A proline on a loop of the target, a lysozyme inhibitor from Betaproteobacteria, lies at the heart of this binding site. An 87-residue minibinder meets it with aromatic and aliphatic side chains from its β-strands.

Target: MKAASDGLCAGILASALMLTPWVATAQTSQTYLFDLLDQPAHRKAWNALFEGEEGVDAWLSGYAESRSGPANAGKLVTLGGVAHQVNTVCKAHACGDNLFVVLFSADGSQAWGLLLKDGKTERYFGHPDEQRKAALKAATRPE

Starting binder: MKIITSKSGREYLANEWQLRNSKGKKIYIELQDSEGKYSEVYPSSKDNEEVYKLKIGDKTIESKKEIVENLTAEKAIEILEKEEEKK

In silico complex, binder last:
């Protein structure tokens, strides 16, 4: 009645392998907004951010068509136990003055945004709650 | 976005952006020094050329395939500081 210990030891080895590759690929595996917007749900949610909005520069509101502009590698963040996707884009040659952060629900069906203009003017899109506003602002800071 | 201190001791706020074009993705590095000055470093090689080039502000310099294809913020800072020394 001592055969059960052999099965448990084998399970430990598999767990170690899964953790190591996932951590490494997740840090180097990159999802960029210009690729993410190939997915219909993300594209629809992105475009909805700017519906009815006035004074949005074309580099931002037209991004889903142009895919033009520097983008960061996206990352997952967890807000209240719910996964979200964070991506940042900027206006080429003017990134210091034109930074946009987008937060997607995990399935891409909802989006929220923060435009940081001239390093100080904040404009929110998609009616984020306070927790989502904090996540958006955190992505504008280093580290 | 991350803070990098160069070998000369200068601090940079660095972003390793990506751009999508007809050939795929390419790195676009933005650096801001402690005085608030922005610098951009990114590949600028033309089609059908065997010469690998980088854009640094208004300058275009010749470089090597390995550097251009594997450009990082750390390497871009090295190149930027070397070019500033040449003046």
């Amino acid at each position: 009645m001592k055969a059960a210990s052999d099965g448990l030891c084998a399970g430990i080895l598999a767990s170690a392998l899964m953790l190591t590759p996932w951590v490494a690929t997740a840090q180097t595996s990159q999802t960029y907004l210009f690729d993410l917007l190939d997915q219909p749900a993300h594209r629809k949610a992105w475009n909805a951010l700017f519906e009815g909005e006035e004074g949005v520069d074309a580099w931002l509101s037209g991004y889903a068509e142009s895919r033009s502009g520097p983008a960061n590698a996206g990352k997952l963040v967890t807000l209240g136990g719910v996964a979200h996707q964070v991506n940042t884009v900027c206006k080429a040659h003017a990134c210091g003055d034109n930074l946009f952060v987008v937060l997607f629900s995990a399935d891409g069906s909802q989006a929220w945004g923060l435009l940081l203009k001239d390093g100080k003017t904040e404009r929110y899109f998609g009616h984020p709650d306070e927790q989502r506003k904090a996540a958006l602002k955190a992505a504008t800071r280093p580290e | 976005m991350k803070i990098i201190t160069s070998k000369s001791g200068r601090e940079y706020l660095a972003n390793e952006w990506q751009l999508r074009n007809s050939k795929g993705k390419k790195i676009y590095i933005e650096l801001q020094d402690s005085e608030g000055k922005y610098s951009e470093v990114y590949p600028s090689s033309k089609d059908n050329e065997e010469v690998y080039k980088l854009k640094i502000g208004d300058k275009t310099i010749e470089s090597k395939k390995e550097i251009v294809e594997n450009l990082t913020a750390e390497k871009a800072i090295e190149i930027l500081e070397k070019e500033e020394e040449k003046k």

That proline is Pro70, touched by the binder's Trp17, Leu19 and Tyr28. The binder's second strand and the following loop also reach the target's Tyr32 and Phe34, while strands 3 and 4 meet the target loop carrying His93. Every structure and effect described here comes from computer prediction rather than measurement.

## Mutant 1: positions 3, 18 and 40

With histidine in place of Ile3, asparagine in place of Gln18 and arginine in place of Glu40, predicted affinity falls sharply. No reliable pose emerges. Glu40, on strand 4, hydrogen-bonds to the target's His93 in the parent sequence, so reversing its charge is one possible cause.

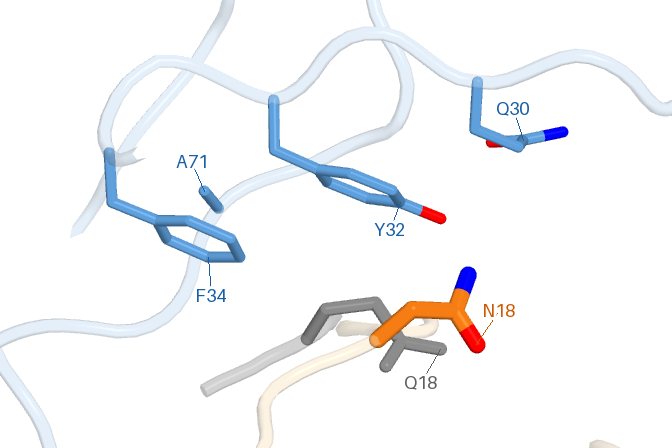
Asparagine (orange) in place of Gln18 (gray), overlaid on the parent's pose, with target Tyr32, Phe34 and Ala71 in blue. Only one of the repeated predictions is pictured each time, with dashes for its possible hydrogen bonds; the text goes by what most predictions agree on, which may be fewer bonds.

## Mutant 2: positions 17 and 18

Lysine in place of Trp17, with tryptophan in place of Gln18, is computed to be unfavorable. Lysine still lies along the target's Pro70 to Asn72 but misses Thr88, Val89 and Leu99, which the broad indole ring reaches. Position 18 keeps its partners, while contacts with the target's C-terminal tail are lost elsewhere.

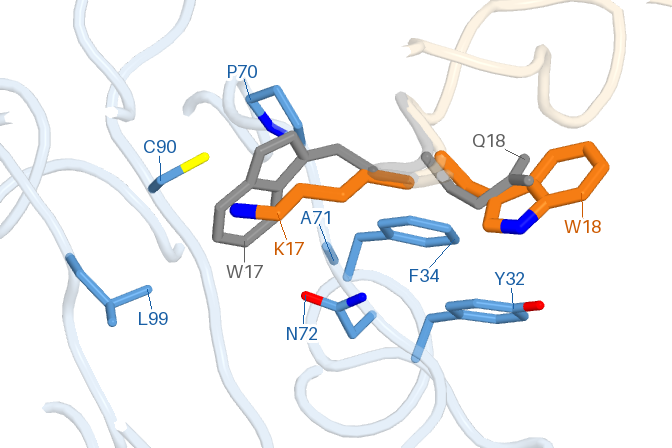
Lysine in place of Trp17 and tryptophan in place of Gln18, near target Tyr32, Phe34 and Pro70.

## Mutant 3: positions 18 and 19

A binder with asparagine in place of Gln18 and glutamate in place of Leu19 is predicted to bind more weakly. The shorter amide gains a hydrogen bond to the target's Tyr32 but leaves Phe34, and glutamate gives up the target's Pro70. Reduced nonpolar packing may explain the decline.

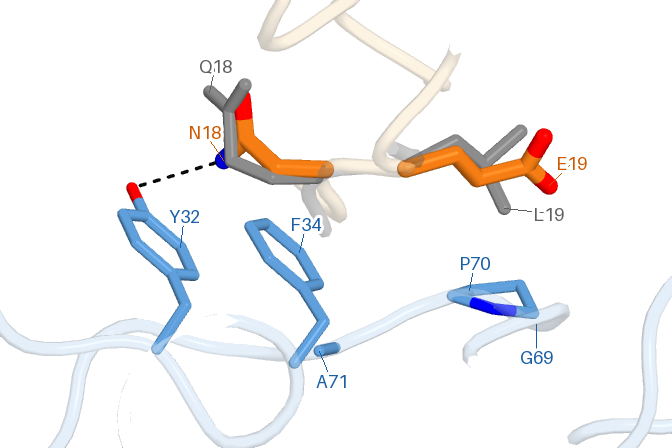
Asparagine in place of Gln18 and glutamate in place of Leu19, beside target Tyr32, Phe34 and Pro70.

## Mutant 4: positions 28 and 38

Histidine in place of Tyr28 and threonine in place of Tyr38 bring a large fall in predicted affinity. The binder's placement becomes uncertain. In the parent sequence, these tyrosines on strands 3 and 4 rest against the target's Pro70 and Gly96 respectively, and smaller side chains may not span those gaps.

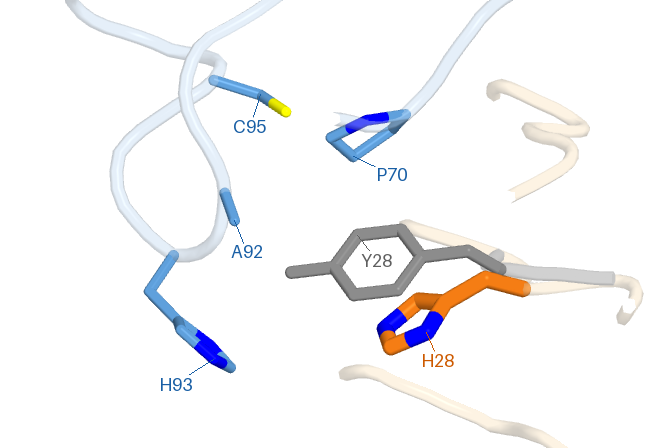
Histidine in place of Tyr28, with target Pro70, His93 and Cys95.

## Mutant 5: positions 13 and 40

Putting phenylalanine in place of Leu13 and glutamine in place of Glu40 is computed to be very unfavorable. No dependable complex is predicted. The ring may fit poorly where leucine meets the target's Pro142, or the neutral amide may be a poorer partner for its His93.

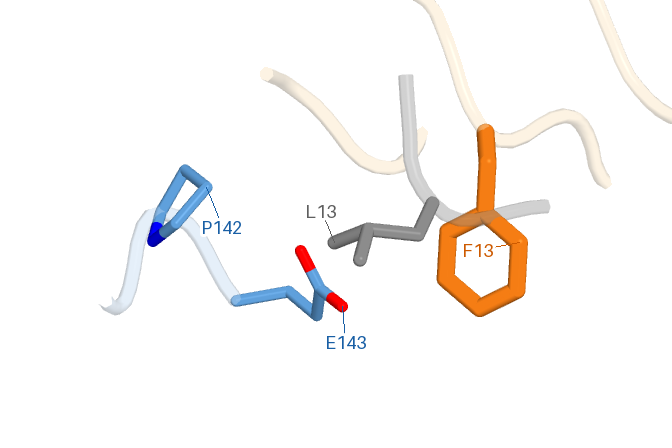
Phenylalanine in place of Leu13, near target Pro142 and Glu143.

## Mutant 6: positions 17 and 18

Predicted affinity drops steeply with lysine in place of Trp17 and glutamate in place of Gln18. The pose is too uncertain to read. Both swaps put charges where the parent sequence covers largely nonpolar target surface, and stripping water from them would probably be costly.

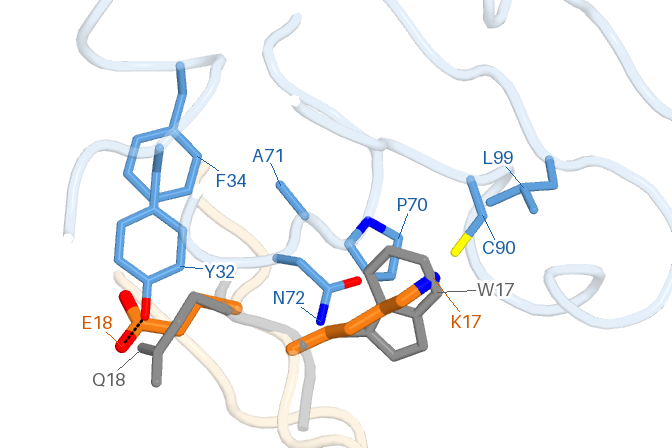
Lysine in place of Trp17 and glutamate in place of Gln18, with target Tyr32, Phe34 and Pro70.

## Mutant 7: positions 17, 19 and 20

This mutant has serine in place of Trp17, asparagine in place of Leu19 and tyrosine in place of Arg20, and predicted affinity falls. Serine retains only the target's Pro70 to Asn72 stretch, while asparagine adds a hydrogen bond to its Gly69 backbone. In the binder's loop, tyrosine trades salt bridges with target Asp35 and Asp38 for packing against Arg67.

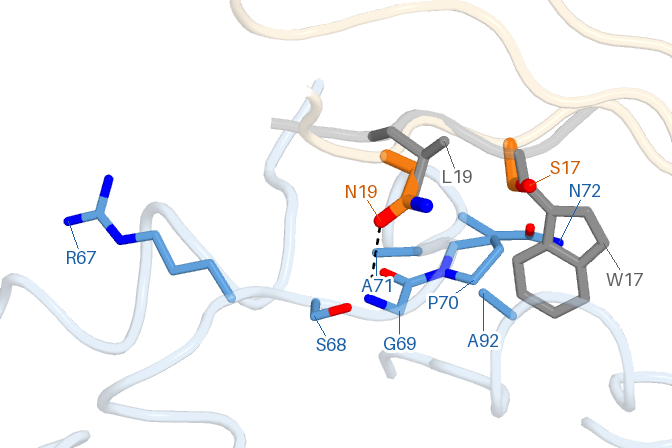
Serine in place of Trp17 and asparagine in place of Leu19, along target Arg67 to Asn72.

## Mutant 8: positions 17 and 20

With valine in place of Trp17 and aspartate in place of Arg20, the binder is predicted to bind far more weakly. It has no trustworthy pose. Aspartate would bring negative charge toward the target's Asp35 and Asp38, making repulsion plausible, though valine may contribute too.

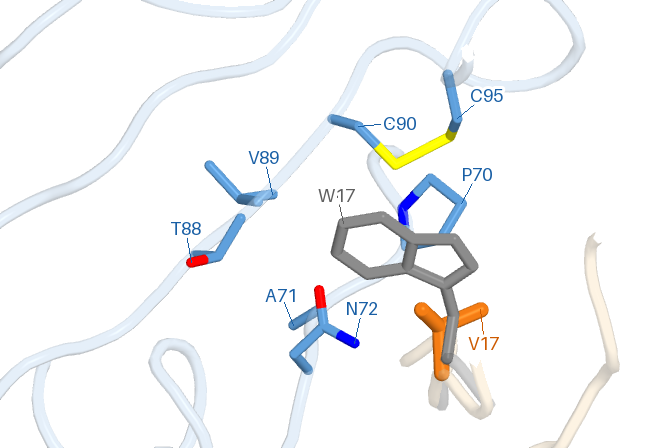
Valine in place of Trp17, near target Pro70, Thr88 and Cys90.

## Mutant 9: positions 17, 19 and 20

Serine in place of both Trp17 and Leu19, plus asparagine in place of Arg20, leaves predicted affinity about level. Packing shrinks and arginine's salt bridges vanish, but the binder's Asn15, Gln18 and Asn21 gain hydrogen bonds to the target's Asn72, Tyr32 and Arg67 backbone, respectively. These may compensate, and tryptophan is evidently dispensable in this combination. The parent sequence stays unchanged.

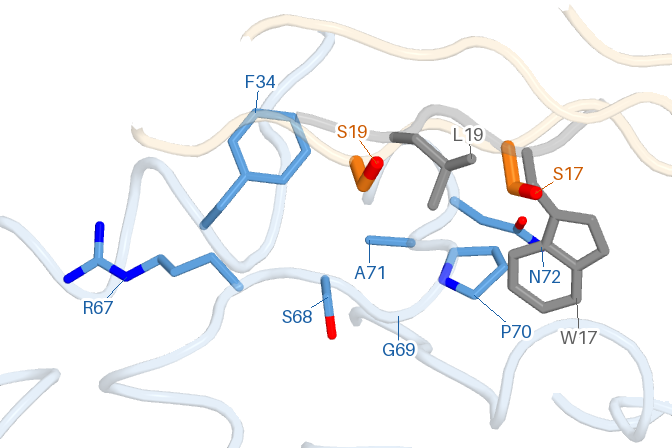
Serine in place of both Trp17 and Leu19, beside target Ser68, Pro70 and Asn72.

## Mutant 10: positions 17 and 20

With tyrosine in place of Trp17 and phenylalanine in place of Arg20, predicted affinity rises. Tyrosine keeps the target's Pro70 to Asn72 and Cys90, and adds Cys95 while releasing Thr88, Val89 and Leu99. Phenylalanine lies against the target's Phe34, giving up salt bridges but removing a positive charge near its Arg67. Either swap could be responsible, and both enter the parent sequence.

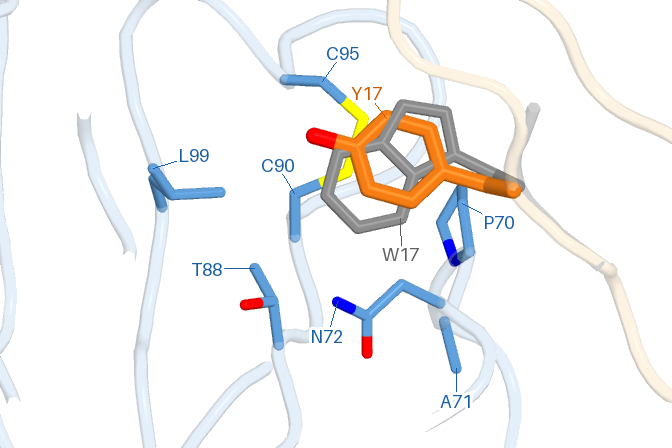
Tyrosine in place of Trp17, with target Pro70, Cys90 and Cys95.

## Mutant 11: positions 13 and 17

Alanine in place of Leu13, with phenylalanine in place of Tyr17, is computed to be unfavorable. The new ring keeps tyrosine's partners, whereas alanine only grazes the target's Pro142. That points toward lost packing at position 13, although the missing hydroxyl could also matter.

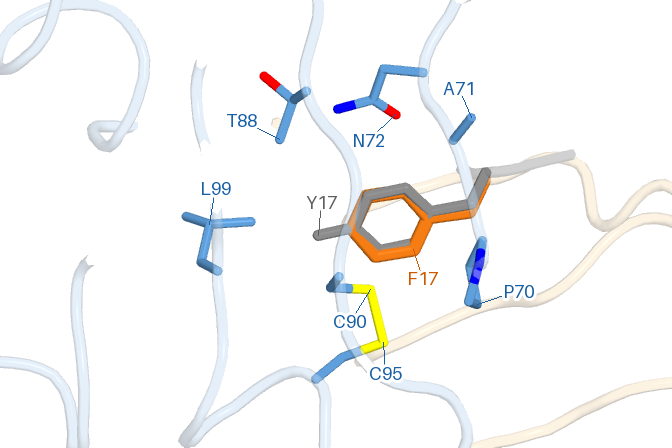
Phenylalanine in place of Tyr17, near target Pro70, Asn72 and Cys90.

## Mutant 12: positions 25 and 27

Given asparagine in place of Lys25 and proline in place of Ile27, the binder is predicted to bind more tightly. The loop asparagine keeps the target's Phe34 but loses Tyr32 and the Asp35 salt bridge. Proline, on strand 3, makes no lasting target contact, yet the binder's Tyr28 and Lys55 now lean on target His93, perhaps through a backbone adjustment. Both swaps carry forward.

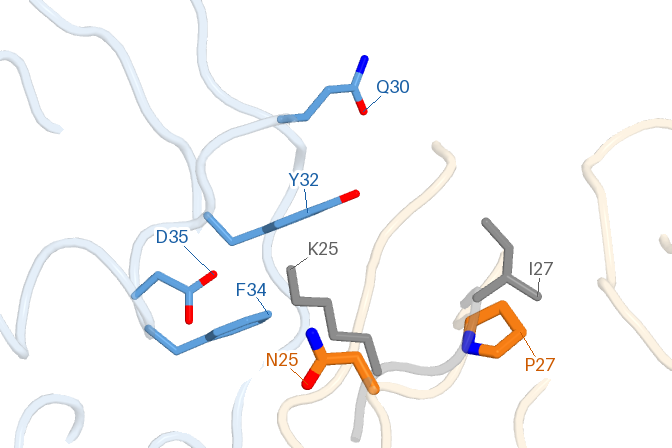
Asparagine in place of Lys25 and proline in place of Ile27, with target Tyr32, Phe34 and Asp35.

## Mutant 13: positions 20 and 55

Leucine in place of Phe20 and alanine in place of Lys55 lower predicted affinity. Leucine touches the target's Phe34 but no longer its Arg67, and alanine on strand 5 falls short of target His93. Either loss could matter.

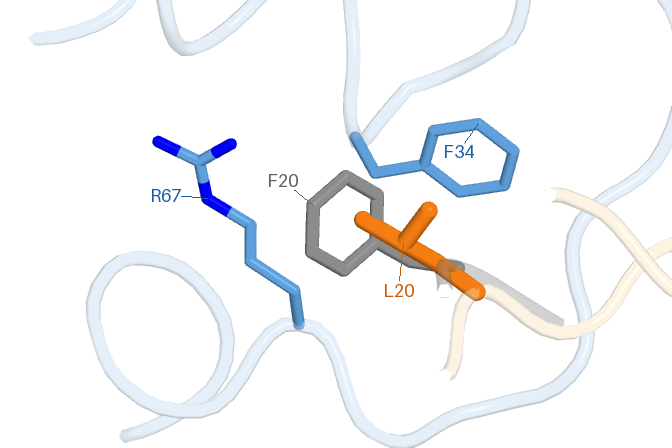
Leucine in place of Phe20, beside target Phe34 and Arg67.

## Mutant 14: positions 20 and 38

Predicted affinity falls with glutamate in place of Phe20 and lysine in place of Tyr38. Glutamate forms a salt bridge with the target's Arg67, but lysine scarcely reaches its Gly96, where tyrosine both packs and hydrogen-bonds. The new ion pair apparently cannot make up for the missing rings.

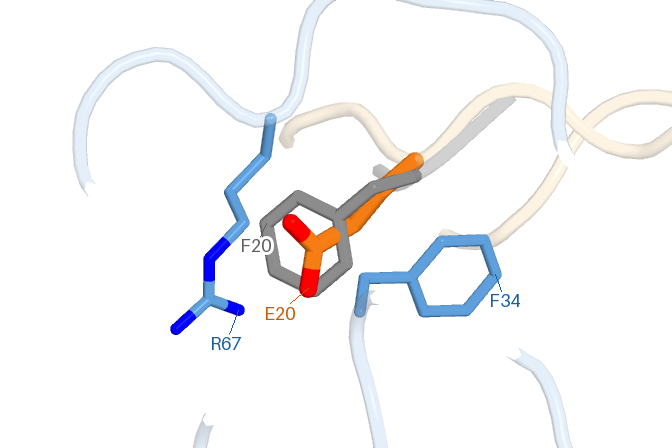
Glutamate in place of Phe20, with target Phe34 and Arg67.

## Mutant 15: positions 13 and 25

Phenylalanine in place of Leu13, together with glutamate in place of Asn25, is computed to be strongly unfavorable. Position 13 loses its hold on the target's Pro142, and glutamate sits near the like-charged target Asp35. Repulsion is plausible, but mutant 5 shares the phenylalanine swap, so both remain suspect.

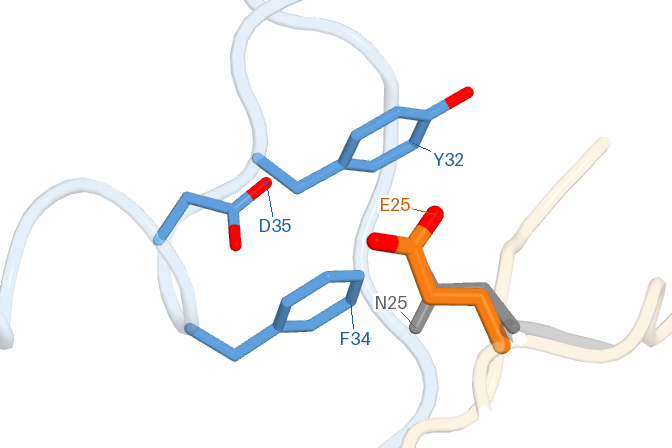
Glutamate in place of Asn25, near target Tyr32, Phe34 and Asp35.

## Mutant 16: positions 1 and 20

With phenylalanine in place of Met1 and tyrosine in place of Phe20, weaker binding is predicted. The N-terminal ring adds the target's Thr140 to its partners, and tyrosine gains a hydrogen bond to target Arg67. These contacts do not explain the decline.

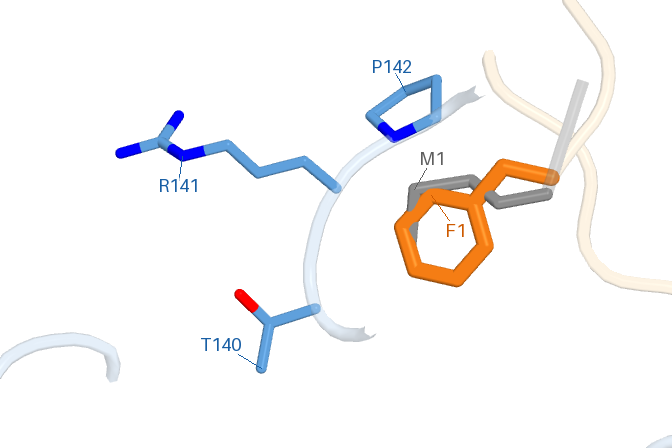
Phenylalanine in place of Met1, beside target Thr140, Arg141 and Pro142.

## Mutant 17: positions 16, 17 and 30

Glycine in place of both Glu16 and Tyr17, plus serine in place of Glu30, sends predicted affinity down sharply. The glycines make backbone hydrogen bonds to the target's Asn72 and Ala71, but the ring's packing disappears. Serine on strand 3 loses the hydrogen bond to target Gly96. Consecutive glycines may also loosen strand 2.

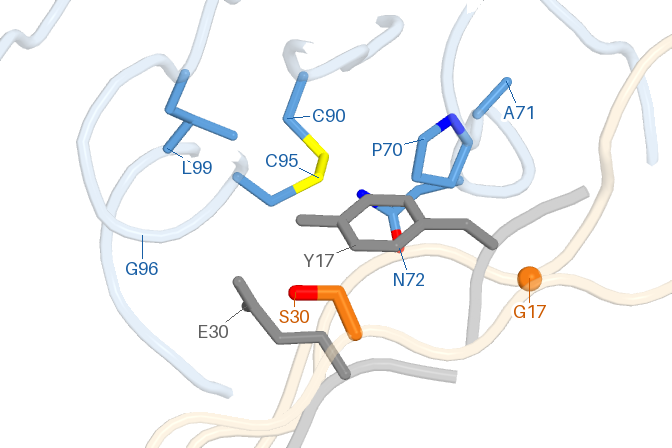
Glycine in place of Tyr17 and serine in place of Glu30, with target Pro70, Cys95 and Gly96.

## Mutant 18: positions 39, 57 and 83

Lysine in place of Ser39, asparagine in place of Gly57 and tyrosine in place of Glu83 are together computed to be favorable. They sit on strand 4, a loop and helix 2, none steadily touching the target. Elsewhere, the binder's Leu19 regains target Gly69, while some packing against target Pro142 and His93 is lost. The contacts offer no clear explanation. All three swaps join the parent sequence.

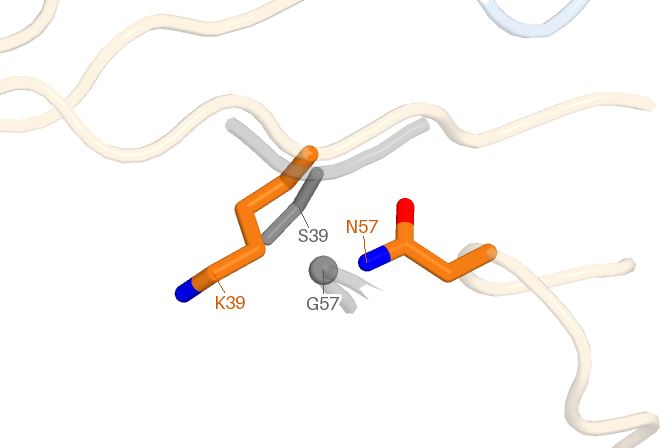
Lysine in place of Ser39 and asparagine in place of Gly57, with no target residue near enough to show.

## Mutant 19: positions 16, 30 and 40

With lysine in place of both Glu16 and Glu40, and glycine in place of Glu30, the binder is predicted to bind much more weakly. Its position cannot be reliably modelled. In the parent sequence, Glu30 and Glu40 hydrogen-bond to the target's Gly96 backbone and His93, so losing these acceptors is a plausible cause.

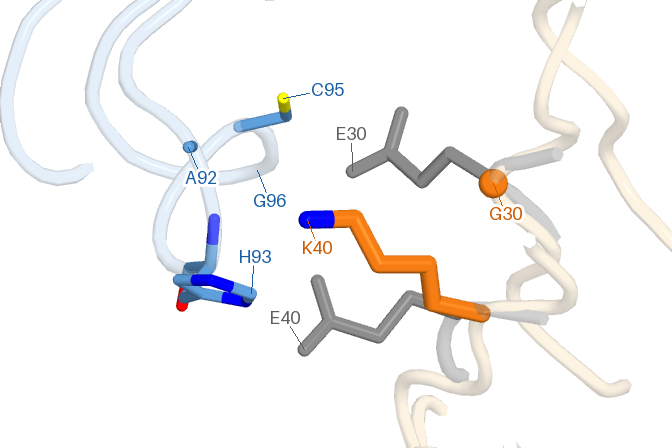
Glycine in place of Glu30 and lysine in place of Glu40, overlaid on the parent's pose near target His93, Cys95 and Gly96.

## What this target wants

The best design is mutant 18, which includes the swaps from mutants 10 and 12 and is predicted to bind far more tightly than the start, with a confidently modelled interface.

Final binder: MKIITSKSGREYLANEYQLFNSKGNKPYIELQDSEGKYKEVYPSSKDNEEVYKLKINDKTIESKKEIVENLTAEKAIEILEKYEEKK

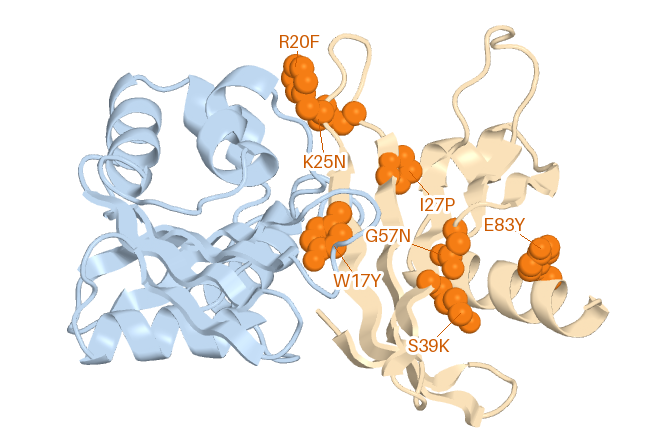
The final complex, with the target pale blue, the binder pale orange and side chains that differ from the start as orange spheres.

The predictions favor a binder strand laid along the target's Pro70 loop. Tyrosine at binder position 17 covers that loop and target Cys90, Gln18 pairs its backbone with target Ala71 while touching Tyr32 and Phe34, and Leu19 supplies nonpolar packing. Serine at 17 is tolerated in one combination that gains hydrogen bonds elsewhere. Against the target's Phe34, the preferred combination is uncharged: phenylalanine at binder position 20 and asparagine at 25, with proline nearby at 27.

Around the target's His93 and Gly96, the predictions favor keeping binder tyrosines at 28 and 38 and glutamates at 30 and 40. Near the target's tail, they favor the binder's original Met1 and Leu13.

They argue against acids at binder positions 20 and 25, lysine or glycine at 17, phenylalanine at 13 and positive charge at 40. An added hydrogen bond or salt bridge is no guarantee of higher predicted affinity. Because every mutant combines swaps, each single-position preference remains an inference.